# Side-chain swaps in an antibody Fv against IbaG/YrbA

The target is the acid stress-induced BolA-like protein IbaG/YrbA from Pleionea mediterranea.

Target sequence: MAPEEIKQILEQAFDGADVAADGDGSHFKVRLVSETFDGLRPVKKQQMVYQVLNDHIKSGAIHALSIETYTPQEWEKASKLQLG

Starting heavy (HC) and light (LC) variable domains, each numbered sequentially: VH: QVQLPESGPRLVKPSETLSLTCSVSGESISNGQYVWTWIRQHPGKGLEWIGNIHASGSTNYSPSLKTRLTISIDTSKNQFYLRLNSATAADTAVYYCARALHVPYGKSGSSYIIDVWGQGTTVTVSS VL: DIVMTQSPLSLPVTPGEPASISCRSSQSLLHSDGDNALDWYLQKPGQSPQLLIYLADDRASGVPDRFSGSGSGTYFTLKISRVEAEDVGVYYCMQSIQLPLTFGQGTKVEIK

Backbone model:
């Protein structure tokens, strides 16, 4: 499975979201920035993403998945720390 | 429905190794959001966390058990295992396998939410 | 290790009346983002434990709304607004802010 396919699945599920996906075909890293996460606890944001990708994880198309989830406000803060 | 049946010998002699298998169904053991967990309940006492394993093979062990404890995972069989060496009467308990949602907080913080439990299996350590 | 202390240890109840269980931790369970790493479990007679409340105040899927959790830091409460016969069993709080995960000693709820 290609990282672009994961990106497209997540973009369809999270309208207006900023999605970055990278990986080697079985191990993937995803960053998802969406206003739909506003007011949600980290566990809820994580569960929403895994729920969208669950069939691909069950089938083995996604072997390992690392997820980062942010609201736009959280990402603005987090991205400044990374660029520092 | 996610199910976590435990299996293994119900009677273990003192000094021998307690060995249990958890067979996971309805969920992939390779799902990285979970850690696969062992918990036990002593007669007349409460619950004690034993340890966990992530699909990567990364483990965390209870400090009180760590010198005798091995938790391992076989993703091809969708199973994870408990081995507790040098069993004593104090290891007599109901043993549960469980699924825990791993929630990271910041760089190094975490929470674990145990959302699915097995039915439990009683292990007696006796001569 | 974080010590979890429940009160009361035994709670006889009359169906239809409210019940309350407290849980105290020896250290703060509060994460920097404001979540408390405190969960509640119910073990009904002859069953394995089941998740009731997670992160202090969120109900797990399928848990009736008569169950509610509250508290922050080191003191937490589980409330049952109107006890039903099916609510009997042993209630445990658990902290997961640090390893090892530790449980309270349990509160046995039974019909009097």

All structures and binding outcomes described here are computed predictions, and none comes from an experiment.

1. The swap HC G32D is predicted to be tolerated, without benefit, and the starting design remains the baseline. In CDR-H1, the glycine only grazes target Y50. Aspartate also brushes target L65 but makes no firm contact, while neighbouring HC N31 loses its packing against target I57.

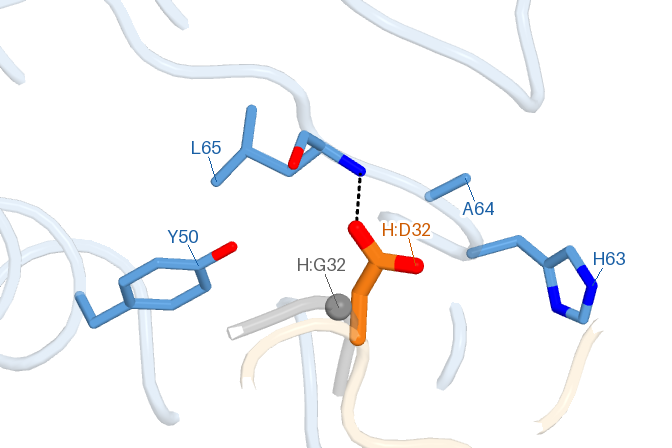
HC G32D near target Y50, H63, A64 and L65, with the old side chain in gray, the new one in orange and target residues in blue. Here and below, any dashes link polar atoms that lie close in one sampled model; a bond that most other predictions lack is treated as absent in the text.

2. With LC D57K and LC D58Y, the candidate is far less likely to bind, by the model, and is discarded. Both CDR-L2 aspartates form salt bridges with target R41 in the baseline, whereas the candidate cannot be placed reliably. Removing two negative charges and adding a positive one beside an arginine is a plausible cause, though the swaps are not separated here.

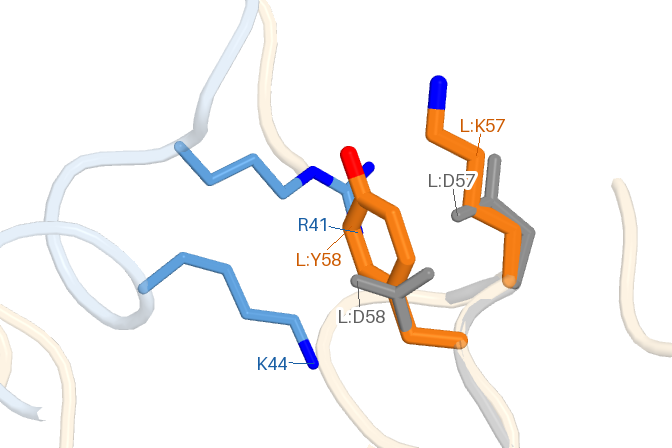
LC D57K and D58Y, laid onto the baseline pose, beside target R41 and K44.

3. LC D33E is predicted to be advantageous and enters the baseline. The CDR-L1 aspartate lightly touches target P42, while glutamate, which carries the same charge one methylene farther out, has no persistent partner on the target. The contacts do not explain the gain.

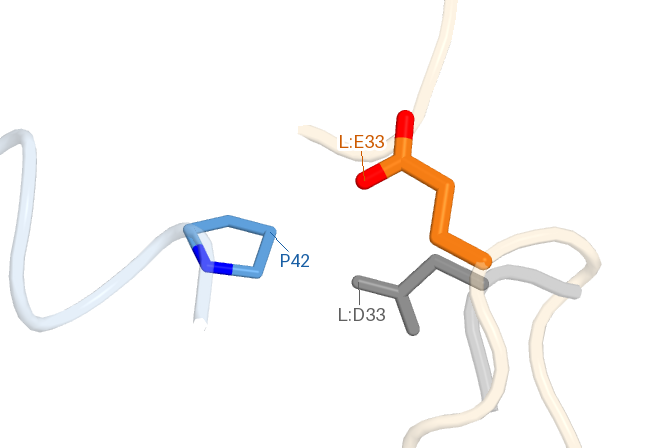
LC D33E shown with target P42.

4. The candidate combining HC N31V and LC Y54F is inferior by the score, and neither swap is kept. In the baseline, HC N31 rests against target I57 and the framework residue LC Y54 hydrogen-bonds to target K44. No dependable pose emerges after the swaps. Phenylalanine lacks the tyrosine hydroxyl, which suggests a lost hydrogen bond, but the valine may share responsibility.

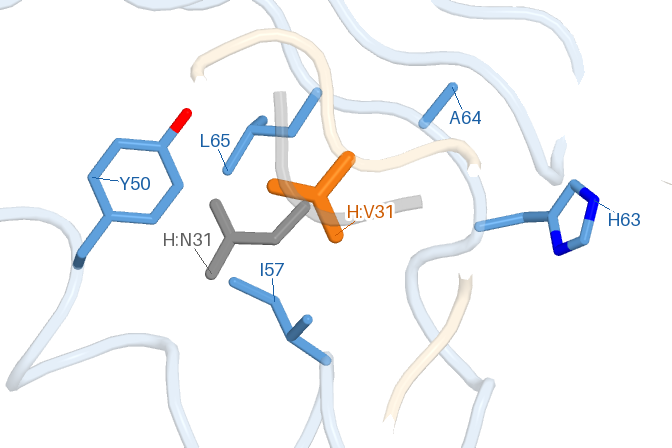
HC N31V among target Y50, I57, H63, A64 and L65.

5. HC G32N leaves the design about as likely to bind, by the model, so the baseline stands. Asparagine packs against target L65, where glycine only skims target Y50. Simply reaching this strand of the target appears insufficient for a gain.

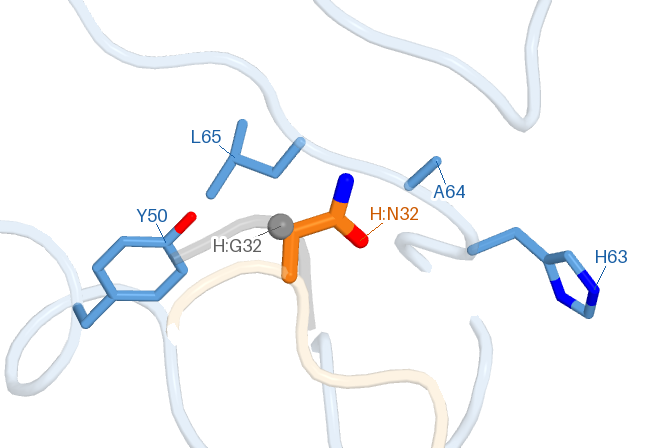
HC G32N facing target Y50, H63, A64 and L65.

6. Pairing HC S28V with HC G32D gives a candidate that is superior by the score, and both swaps are carried forward. Serine has only marginal contact with target I57, whereas valine packs against target I57 and K58, as suits a nonpolar group beside aliphatic carbon. HC D32 replaces the glycine's faint contact with target Y50 by resting on target A64 and hydrogen-bonding to the backbone of target L65. Since G32D alone is neutral in the starting design, valine may help seat the loop, but S28V is never tested alone and the credit belongs to the pair.

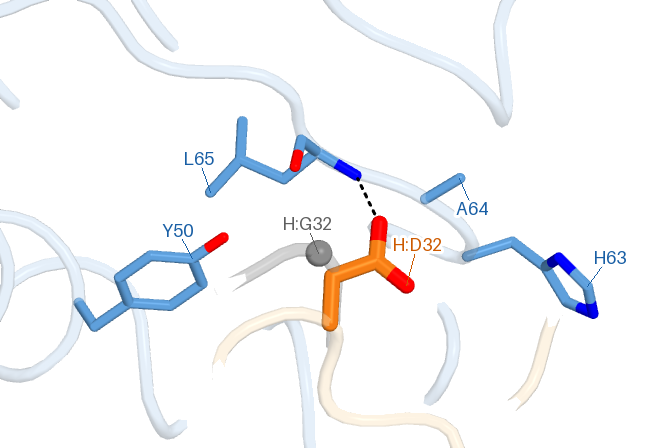
HC G32D alongside target Y50, H63, A64 and L65.

7. LC D57S is predicted to be severely damaging and is dropped. The salt bridge to target R41 disappears, and serine finds no lasting contact. The hydrogen bonds from LC Y54 to target K44 and between the LC L55 backbone and target R41 also go, as does HC V28 packing on target K58, although LC L55 gains contact with target V43. This single charge thus seems to hold a wider network in place.

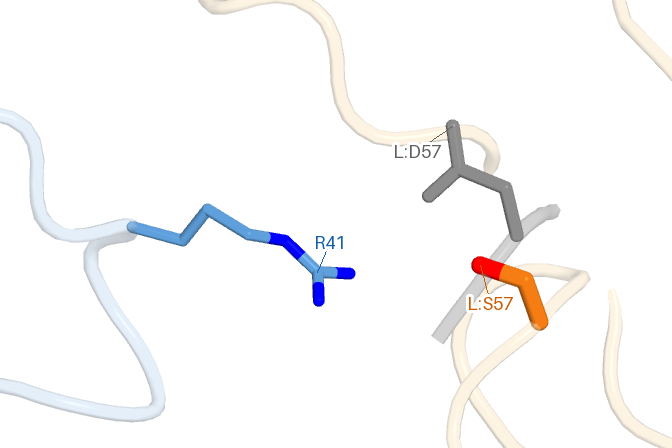
LC D57S next to target R41.

8. The LC Y54D candidate is far inferior by the score, so tyrosine stays. The short aspartate gives up the hydrogen bond to target K44 and scarcely meets target R41, which loses both its hydrogen bond with the LC L55 backbone and its salt bridge with LC D58. Even beside two basic residues, extra negative charge apparently cannot replace the reach and bulk of tyrosine.

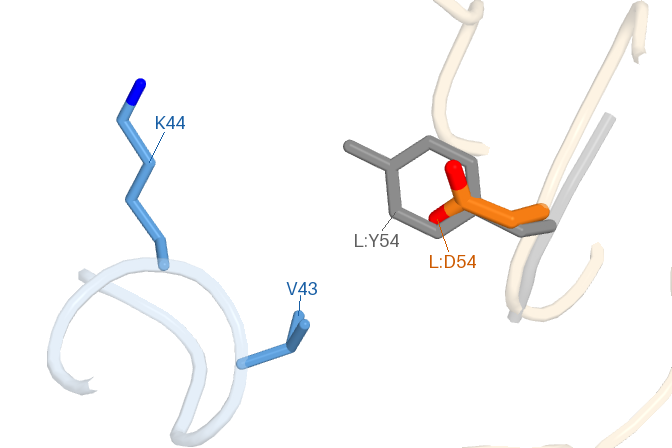
LC Y54D with target V43 and K44.

9. HC L101I makes the design more likely to bind, by the model, and joins the baseline. In CDR-H3, leucine packs against target Q47, while isoleucine makes only glancing contacts with target V43, Q46 and Q47. These contacts offer no clear explanation. Branching closer to the backbone may better suit the shape of the loop.

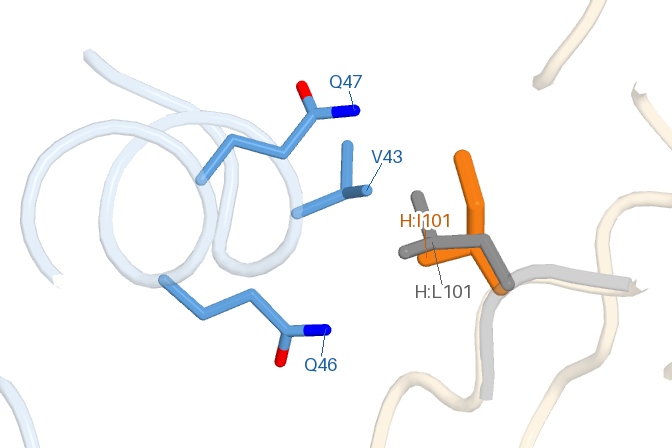
HC L101I near target V43, Q46 and Q47.

10. Together, HC I101D and HC H102Y are predicted to be damaging, and the baseline is retained. Aspartate turns the light contacts of isoleucine into packing on target V43 and a hydrogen bond to target Q47. HC position 102 keeps its backbone hydrogen bond to target Q46. The cost of stripping water from a carboxylate may outweigh the new contacts, or the larger tyrosine may fit poorly.

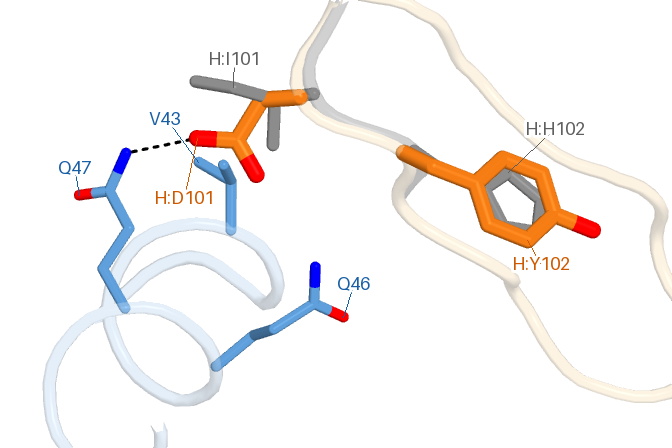
HC I101D and H102Y beside target V43, Q46 and Q47.

11. The candidate carrying HC G106L and HC K107D is level with the baseline by the score and is not adopted. Neither original CDR-H3 residue engages the target consistently, nor does the new aspartate. Leucine reaches target Y70, but LC D35 stops packing against target R41, so gain and loss may cancel.

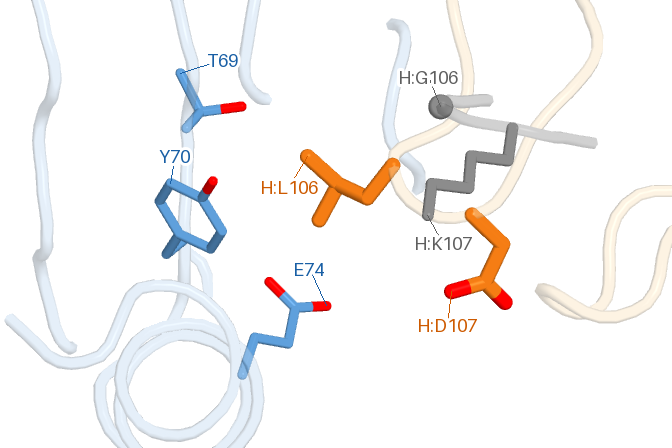
HC G106L and K107D with target T69, Y70 and E74.

12. With LC H31G, the design is less likely to bind, by the model, and histidine is kept. Neither residue holds a stable contact with the target, and LC E33 even gains packing on target P42, leaving the decline unexplained by contacts. One possibility is that glycine makes CDR-L1 too flexible.

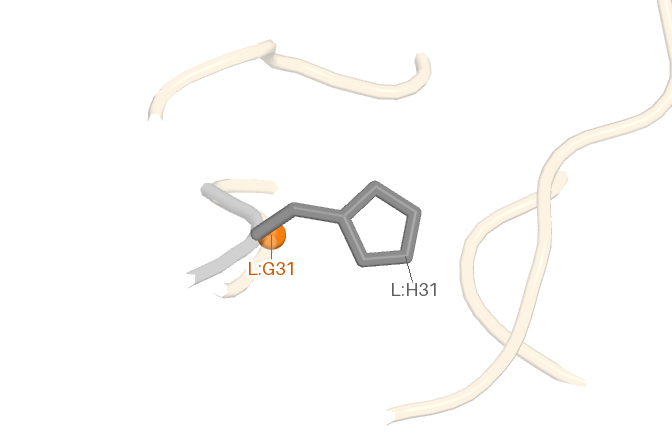
LC H31G, with no target residue near enough to draw.

13. HC S108G is predicted to be tolerated but brings no improvement, leaving the baseline unchanged. Neither serine nor glycine makes sustained contact with the target, so this CDR-H3 side chain probably contributes little to recognition.

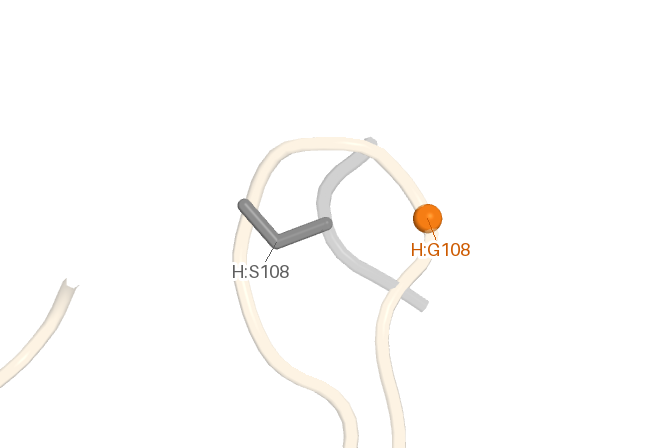
HC S108G, with no target residue within drawing range.

14. HC I101F yields a candidate that is greatly inferior by the score and is set aside. Isoleucine sits lightly against target V43, Q46 and Q47, but with phenylalanine the complex has no trustworthy arrangement. The rigid aromatic ring may be too large for the space beside this target helix.

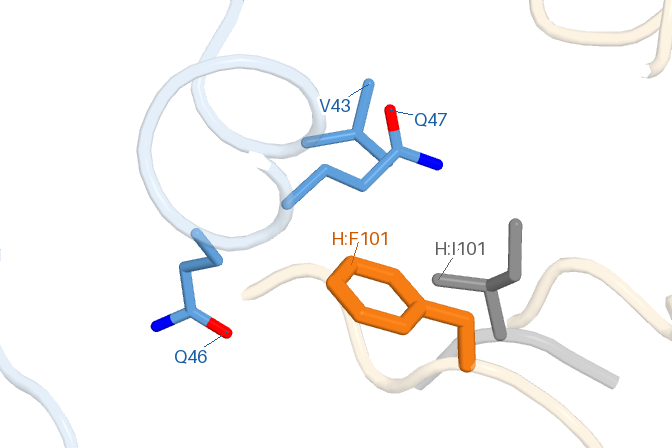
HC I101F shown with target V43, Q46 and Q47.

15. The swap HC D32L is predicted to be strongly damaging, and aspartate is retained. Leucine still packs on target A64 and adds target I57 and H63, but the hydrogen bond to the target L65 backbone is gone. HC V28 and HC N31 both lose their hold on target I57. Leucine seems to sacrifice a polar anchor while displacing its own neighbours.

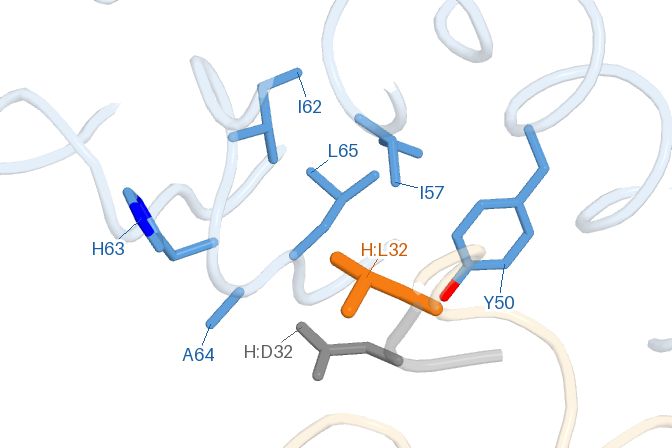
HC D32L among target Y50, I57, I62, H63, A64 and L65.

The best design overall is candidate 9, which carries HC S28V, HC G32D, HC L101I and LC D33E. By the model, it is far more likely to bind than the starting design, although confidence in its predicted interface is only moderate.

Final sequences: VH: QVQLPESGPRLVKPSETLSLTCSVSGEVISNDQYVWTWIRQHPGKGLEWIGNIHASGSTNYSPSLKTRLTISIDTSKNQFYLRLNSATAADTAVYYCARAIHVPYGKSGSSYIIDVWGQGTTVTVSS VL: DIVMTQSPLSLPVTPGEPASISCRSSQSLLHSEGDNALDWYLQKPGQSPQLLIYLADDRASGVPDRFSGSGSGTYFTLKISRVEAEDVGVYYCMQSIQLPLTFGQGTKVEIK

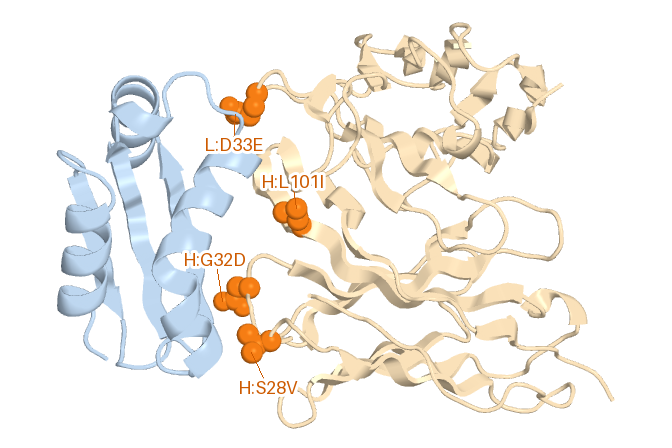
The whole final complex, with the target in pale blue, the binder in pale orange and side chains that differ from the start as orange spheres.

Against this target, the predictions favour an acidic cluster around target R41, supplied by LC D35, D57 and D58 and supported by the LC L55 backbone. Of these, LC D57 has the most direct evidence. Nearby, they favour tyrosine at LC position 54 to reach target K44. Glutamate at LC position 33 and histidine at LC position 31 are preferred to the alternatives tried, despite lacking steady contacts.

On the heavy chain, the predictions favour a small hydrophobic residue at position 28, against target I57 and K58, paired with aspartate at position 32 to bond with the target L65 backbone. Isoleucine is the best residue tried at HC position 101. The remaining contacts, none probed in isolation, join HC N31, Q33, H102, V103 and Y105 to target I57, Y50, Q46, V43 and P42, respectively.

The predictions argue against removing negative charge beside target R41, shortening LC Y54 to aspartate, or placing leucine at HC position 32, phenylalanine at HC position 101 or glycine at LC position 31. They favour preserving well-placed salt bridges and hydrogen bonds over merely adding contacts.